Designing a minibinder against protein 5 of the killer plasmid pGKl-2

The surface covered by the binder was a patch of strands, loops and helix, where two tyrosines lay among several lysines. It belonged to uncharacterized protein 5 of the Kluyveromyces lactis killer plasmid pGKl-2. The structures and effects on binding described here were computed rather than measured, and are best read as plausible estimates.

Target sequence: MIYDKIDTKLIKLGKTNKFSGEEEKSITSLYYEDESFEFSFKNKYVKITKIETNAYGKKFVTIKSKLYADIVEKVAKELDAVSPILSDGSFRATINDATSFSKDVGEYSFYACVSLYFPSIYKDTEKTTLQVYLKEVVVTKIIKNNLEVEFDKLSLAI

Starting minibinder, 94 residues: SFQERQRLLKRMERQVDQIDDRINDKLGPYDSQLRETYQLEDQLQQLMQTFFQYDAKVNAGDRSVTIGQLEQLEQQLDQLERQVDRFERRIAQQ

Predicted starting complex, target first:
């Protein structure tokens, strides 16, 4: 269920699974009451960086939105997790096979209306980390200027 | 012309991006000024709705969006940018 506001008292911890051979590392499922933990402001536009890939091959985006950052930070604080908010006020969200896009964005940044999904927390000996996923992405406008500028710079450098 | 309207839209896209970055990046994550930050964000969201509507119509070949309407939107973005400037100056002095 997607909510406009989060009541942190309704966040529930589910099953904890430990990593094979790494007993100090675990993942605990998250729920909002008895449902999957999803959140959306619905009709709020956010700027999203181009889709990137981390060192482990997982795709992610960076989201610049104070409204969503405040929600994500509130959830992380309730779960005693490290802040997911980067120094510029943005945060990252993971893309997986369940993430839906209304159109192909390629390698461009874009504006969209989104919903987030918080499937779990990850724990090791040092920290708790909130898992933040993109659930649904309704693309409003693709920003193509960055690729054109970088291409023009490369052409001039040759 | 179509090209003139596209040029204005691209200029305003950059302006929206800059205002969006300033509201969302440098204004403190959870301090006593969150109320004003949310008010600035709400104003930006209203102008973005108009901007995306005009952008979609112009790119679809709809001629009903005039240069004057685009210039009016740019003036509203300029006014919002001045409000962000004043807010940033107040924060920097605290």
């Amino acid at each position: 269920m997607i909510y406009d506001k989060i009541d942190t008292k309704l966040i529930k911890l589910g099953k904890t699974n430990k990593f094979s051979g790494e007993e100090e590392k675990s993942i605990t499922s998250l729920y909002y009451e008895d449902e999957s933990f999803e959140f959306s402001f619905k009709n709020k536009y956010v700027k999203i960086t181009k889709i990137e890939t981390n060192a482990y091959g997982k795709k992610f985006v960076t989201i610049k939105s104070k409204l969503y950052a405040d929600i994500v930070e509130k959830v992380a604080k309730e779960l005693d997790a490290v802040s997911p908010i980067l120094s510029d006020g943005s945060f990252r969200a993971t893309i997986n096979d369940a993430t839906s896009f209304s159109k192909d964005v390629g390698e461009y940044s874009f504006y969209a209306c989104v919903s987030l999904y918080f499937p779990s927390i990850y724990k090791d000996t040092e920290k708790t980390t909130l898992q933040v996923y993109l659930k649904e992405v309704v693309v409003t406008k693709i920003i193509k200027n960055n690729l054109e500028v970088e291409f023009d710079k490369l052409s001039l450098a040759i | 012309s179509f090209q003139e309207r596209q040029r204005l839209l691209k200029r305003m896209e950059r302006q929206v991006d800059q205002i969006d970055d300033r509201i969302n990046d440098k204004l403190g994550p959870y301090d006593s000024q969150l109320r004003e930050t949310y008010q600035l964000e709400d104003q930006l969201q209203q102008l973005m709705q108009t901007f995306f509507q005009y952008d979609a119509k112009v790119n679809a070949g709809d001629r009903s969006v005039t240069i004057g309407q685009l210039e009016q939107l740019e003036q509203q973005l300029d006014q919002l940018e001045r409000q962000v400037d004043r807010f940033e100056r107040r924060i920097a002095q605290q």

The binder laid two helices across this patch. From helix 1, D17 and D21 paired with target K47, and D21 also with K64. From helix 2, M48 and F52 rested on target Y45 and Y111, while D42 and D55 paired with target K44 and K141. Each variant was made from the best design so far, called the parent.

The first variant carried P29W and Q45A. P29, in the loop between the helices, had grazed target K66 and D70, while Q45 in helix 2 had lain against target K44 and Y45 and hydrogen-bonded to the Y45 backbone. As a result of these substitutions, predicted affinity was neither gained nor lost, and the parent was kept. In a shifted pose, W29 met target K66, A69 and I85, but A45 kept only K44. A gain at the loop may have offset a loss on the helix.

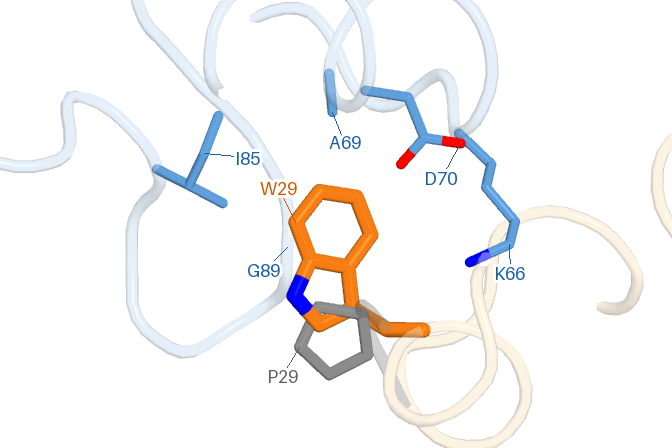
P29W beside target K66, A69, D70 and I85, with the old side chain gray, the new one orange and target residues blue. Here and below, any dashes link polar atoms that lie close in one sampled model; the text goes by what most predictions agree on, which may be fewer bonds.

The second variant combined D25N, Y30R, M48V and F52I. D25 in helix 1 had sat near the like charge of target D88, and loop residue Y30 had brushed target K66. M48 and F52 had covered the two target tyrosines, with F52 also reaching T140 and K141. For this variant, the modelled strength of binding shrank greatly, and it was discarded. No reliable pose emerged. The shorter, beta-branched valine and isoleucine may have covered the tyrosines poorly, although no single substitution could be blamed.

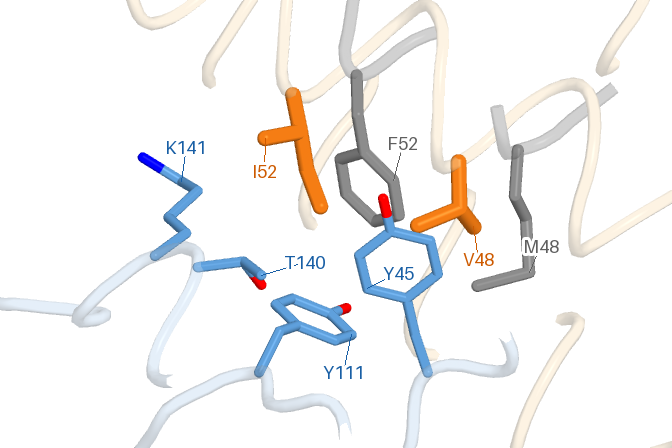
F52I and M48V with target Y45, Y111, T140 and K141.

Next came V16L and D17A in helix 1, where V16 had skimmed target Y111 and D17 had formed a salt bridge with target K47. The predicted outlook for binding was neutral, so the parent stayed. L16 found no lasting contact, and both bridges to K47 disappeared, while binder E13 gained contact with target Y111 and a bridge to K141. The K47 bridges therefore seemed replaceable.

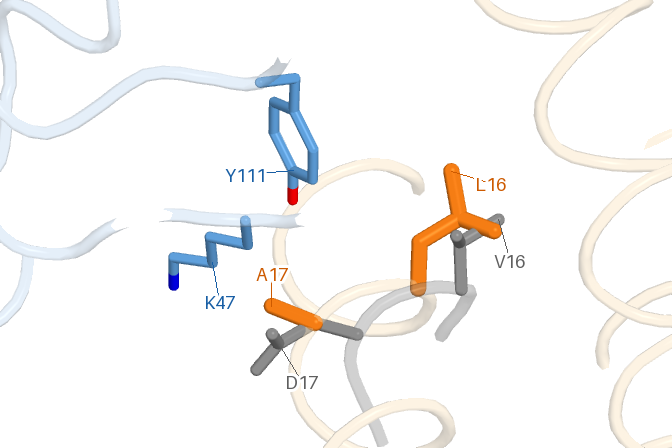
D17A and V16L near target K47 and Y111.

The fourth variant joined Y30E to Q45M, Q49V and D55W in helix 2. Y30 and Q49 had only light contact with target K66 and Y45, respectively, whereas Q45 had bonded to the target Y45 backbone and D55 had paired with target K141. Binding was predicted to be much weakened relative to the parent, which was retained. The binder could not be placed with confidence, so contacts offered no explanation. Losing two polar anchors together was one possibility.

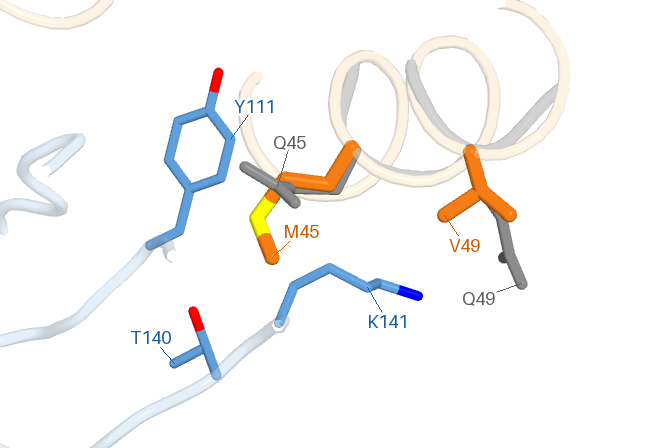
Q45M and Q49V with target Y111, T140 and K141, the old binder superimposed on the new pose.

The fifth variant introduced E13L and D21E in helix 1. E13 had leaned on target K141, and D21 had bridged target K47 and K64. With these substitutions, a great deal of predicted affinity was gained, and the variant became the parent. Yet L13 only grazed target Y111 and K141, and E21 had no stable partner, so the contacts did not explain the gain. Both new residues favor helices more than those they replaced, which may have helped.

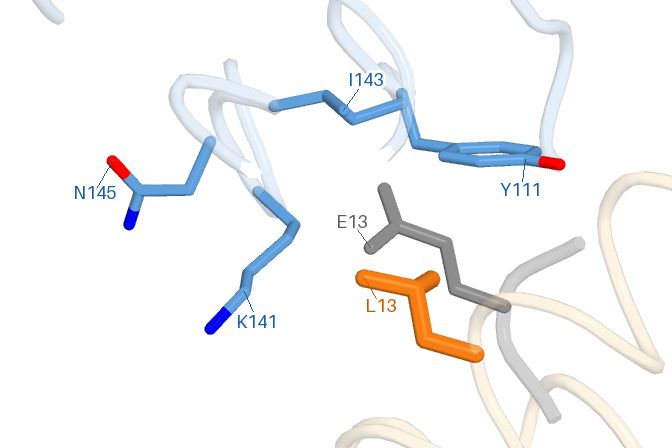
E13L among target Y111, K141, I143 and N145.

R14F and M48L followed. In the new parent, R14 of helix 1 had rested on target L147, and M48 still spanned target Y45 and Y111. For this pair, the computed strength of binding shrank, and neither was kept. F14 made no consistent contact, L48 reached only Y45, and hydrogen bonds from binder D17 to target Y111 and binder Y38 to target D70 were lost. As the second variant had also suggested, the long, flexible methionine may have fitted the tyrosine pair better than a branched side chain.

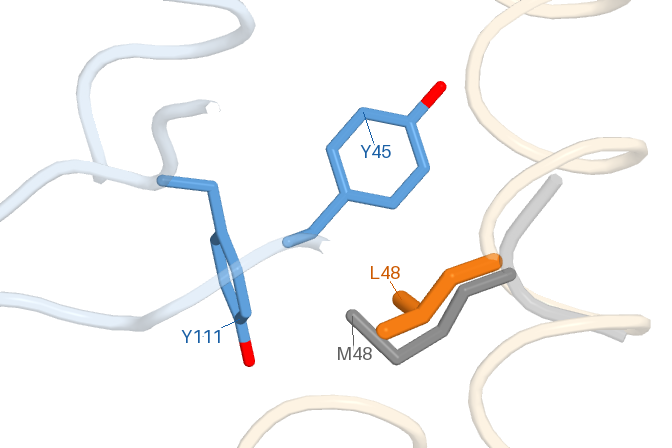
M48L beside target Y45 and Y111.

The seventh variant carried K10Q, R14V, N24F and Q49H. K10 had no regular partner, R14 had touched target L147, and Q49 had brushed target Y45. N24, late in helix 1, had met target K64 and S65 and hydrogen-bonded to the K66 backbone. The modelled outlook was slightly positive, and all four substitutions were carried forward. The pose shifted, with F24 spreading across target K64, S65, D88, G89 and S90, and H49 lying against and bonding to target Y45. Q10 and V14 scarcely reached target E148. The broader coverage by the two rings probably outweighed the lost backbone bond, though neither was tested alone.

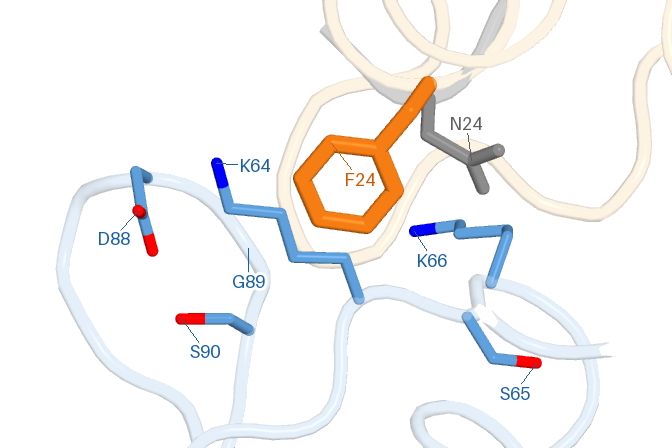
N24F with target K64, S65, K66, D88, G89 and S90.

The eighth variant combined R11D, L13N, F24H and Y30V. R11 and Y30 had no persistent contacts, L13 now rested on target K141, and F24 covered the target loops around K64 and G89. The prediction was for binding far weaker than that of the parent, which stayed. In an altered pose, D11 paired with target K153, but N13 made only glancing contacts. H24 regained the bond to the target K66 backbone while giving up D88, G89 and S90. Reduced hydrophobic contact at positions 13 and 24 was a plausible cause.

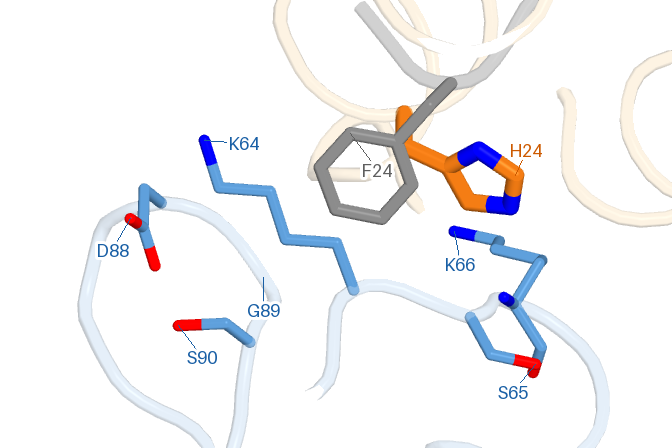
F24H with target K64 to K66 and D88 to S90.

The ninth variant paired D20N with E71Q. D20 in helix 1 had hydrogen-bonded to target Y111, while E71 in helix 3 had no regular contact. Expected affinity neither rose nor fell as a result, and the parent was kept. Although the pose moved, N20 preserved the bond and Q71 remained unengaged. A tyrosine hydroxyl can bond to an amide or a carboxylate, so the charge at position 20 appeared unimportant.

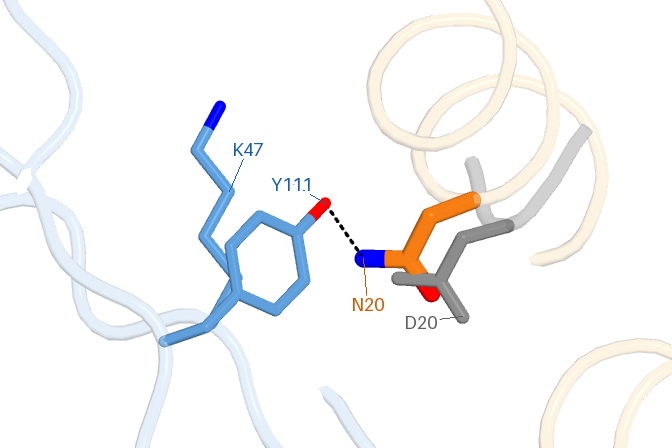
D20N near target K47 and Y111.

Then came V16L, D20V, F24D and P29Q. V16 had skimmed target Y111, D20 had bonded to it, F24 had covered the two target loops, and P29 had no lasting contact. For this variant, predicted binding strength fell, and it was set aside. The binder shifted, with V20 touching target Y111 without a hydrogen bond and D24 keeping only target K64. L16 and Q29 added nothing, and the salt bridges to target K44 and K64 were lost. The small aspartate probably left too much of the loops uncovered, with valine unable to compensate.

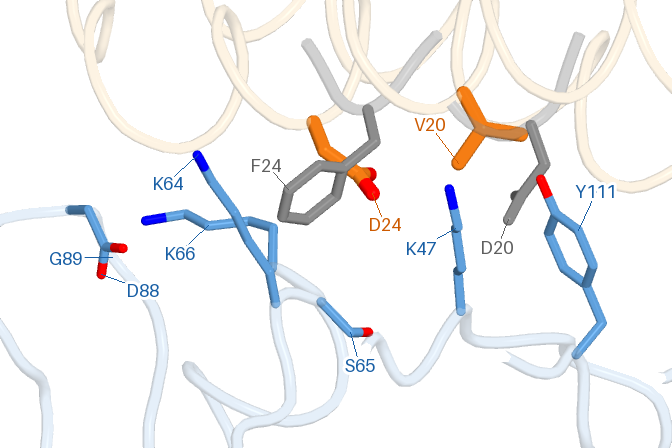
F24D and D20V with target K47, K64, D88, G89 and Y111.

The eleventh variant carried D20N, E21D, K26L and L34E. D20 had bonded to target Y111 and E21 had paired with target K64, while K26 and L34 had no settled partners. The computed outlook was slightly favorable, and this variant became the parent. N20 both bonded to and lay against Y111, and the restored D21 bridged target K47 as well as K64. L26 and E34 stayed unengaged, and binder L13 gained target I143. These small additions may have accounted for the improvement. The return to aspartate also hinted that the fifth variant had owed more to L13 than to E21.

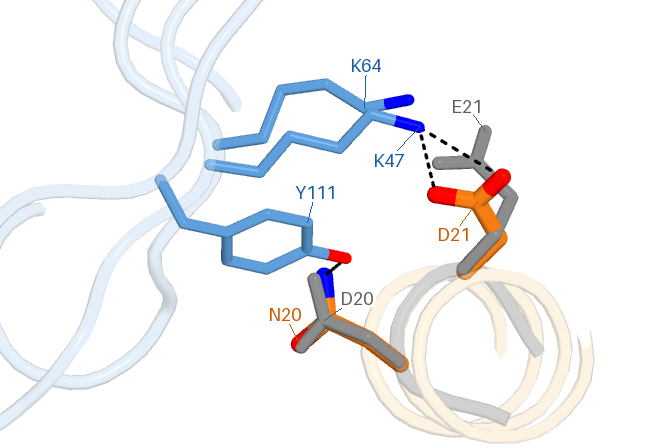
D20N and E21D with target K47, K64 and Y111.

The twelfth variant combined L13D, F24N, L27A and E34Q. L13 had rested on target K141 and I143, F24 on the two loops, and L27 on target K66, while E34 had no partner. Binding was predicted to weaken relative to the parent, and the substitutions were dropped. In a shifted pose, D13 paired with target K141 and N24 bonded to the target K66 backbone, but A27 and Q34 held no contact and binder N20 lost target Y111. New polar bonds again seemed a poor exchange for hydrophobic coverage.

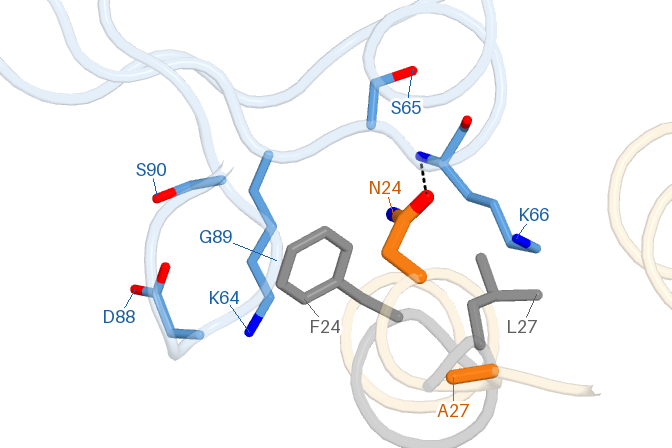
F24N and L27A with target K64 to K66 and D88 to S90.

The thirteenth variant introduced N20D, E34R, T37A and R86E. Of the old residues, only N20 had engaged the target steadily, at Y111. These substitutions brought neither gain nor loss in predicted affinity, and the parent remained. D20 kept the hydrogen bond, R34 in helix 2 paired with target D70, and A37 and E86 found no partners. The new salt bridge may have been worth little in competition with water, or been offset by lost packing at target Y111 and I143.

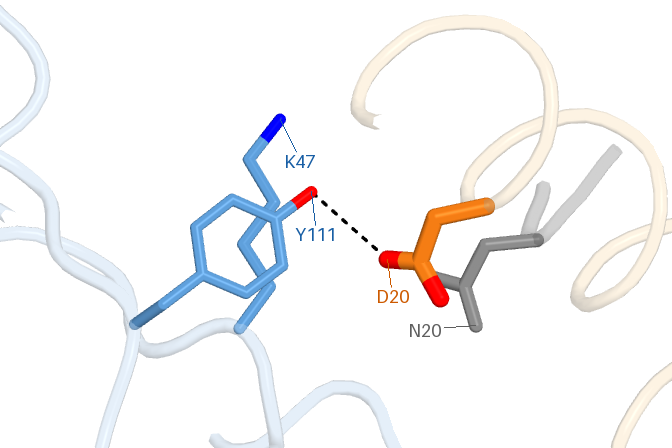
N20D beside target K47 and Y111.

The fourteenth variant carried N20F, F24D, L27W and H49L. N20 and H49 had bonded to target Y111 and Y45, respectively, F24 had covered the loops, and L27 had touched target K66. For this variant, the modelled strength of binding persisted, and the parent was kept. D24 hardly reached the loops, but F20 lay across target V46, K47, K64 and Y111, while W27 and L49 retained their predecessors' partners. A ring at position 20 may have compensated for the one removed a helical turn away, as valine had not.

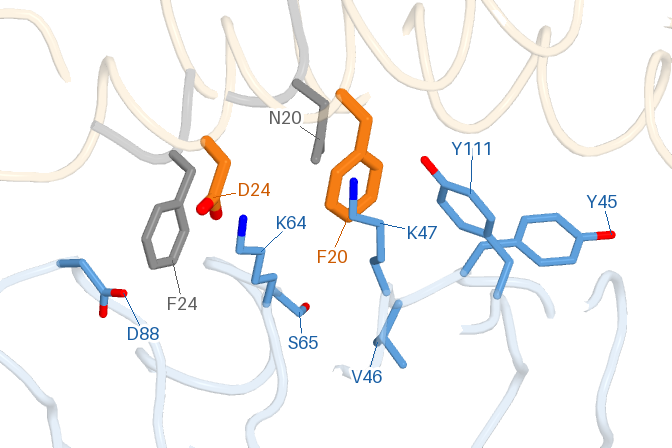
F24D and N20F with target V46, K47, K64, D88 and Y111.

The best design overall was the eleventh variant, predicted to bind far better than the start and with a confidently modelled interface. It retained K10Q, E13L, R14V, D20N, N24F, K26L, L34E and Q49H.

Final sequence: SFQERQRLLQRMLVQVDQINDRIFDLLGPYDSQERETYQLEDQLQQLMHTFFQYDAKVNAGDRSVTIGQLEQLEQQLDQLERQVDRFERRIAQQ

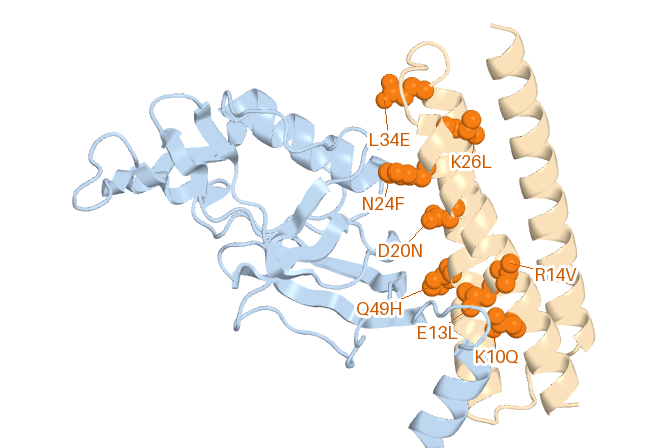
The final complex, with the target pale blue, the binder pale orange and side chains that differ from the start as orange spheres.

Against this target, the predictions favored hydrophobic contacts bordered by acidic side chains. On helix 1, they favored leucine at position 13 beside target K141 and I143, phenylalanine at 24 over the loops bearing target K64 and G89, and asparagine or aspartate at 20 to bond with target Y111. On helix 2, they favored keeping the long M48 and aromatic F52 on target Y45 and Y111, with histidine or leucine at 49. Binder D17, D21, D42 and D55 matched the target's lysines, although not every bridge was needed. Because substitutions came in groups, these preferences remained inferences. The changes to avoid appeared to be branched aliphatic residues at 48 and 52, replacing Q45 and D55 together, small polar residues at 13, and a polar residue at 24 without a compensating ring nearby.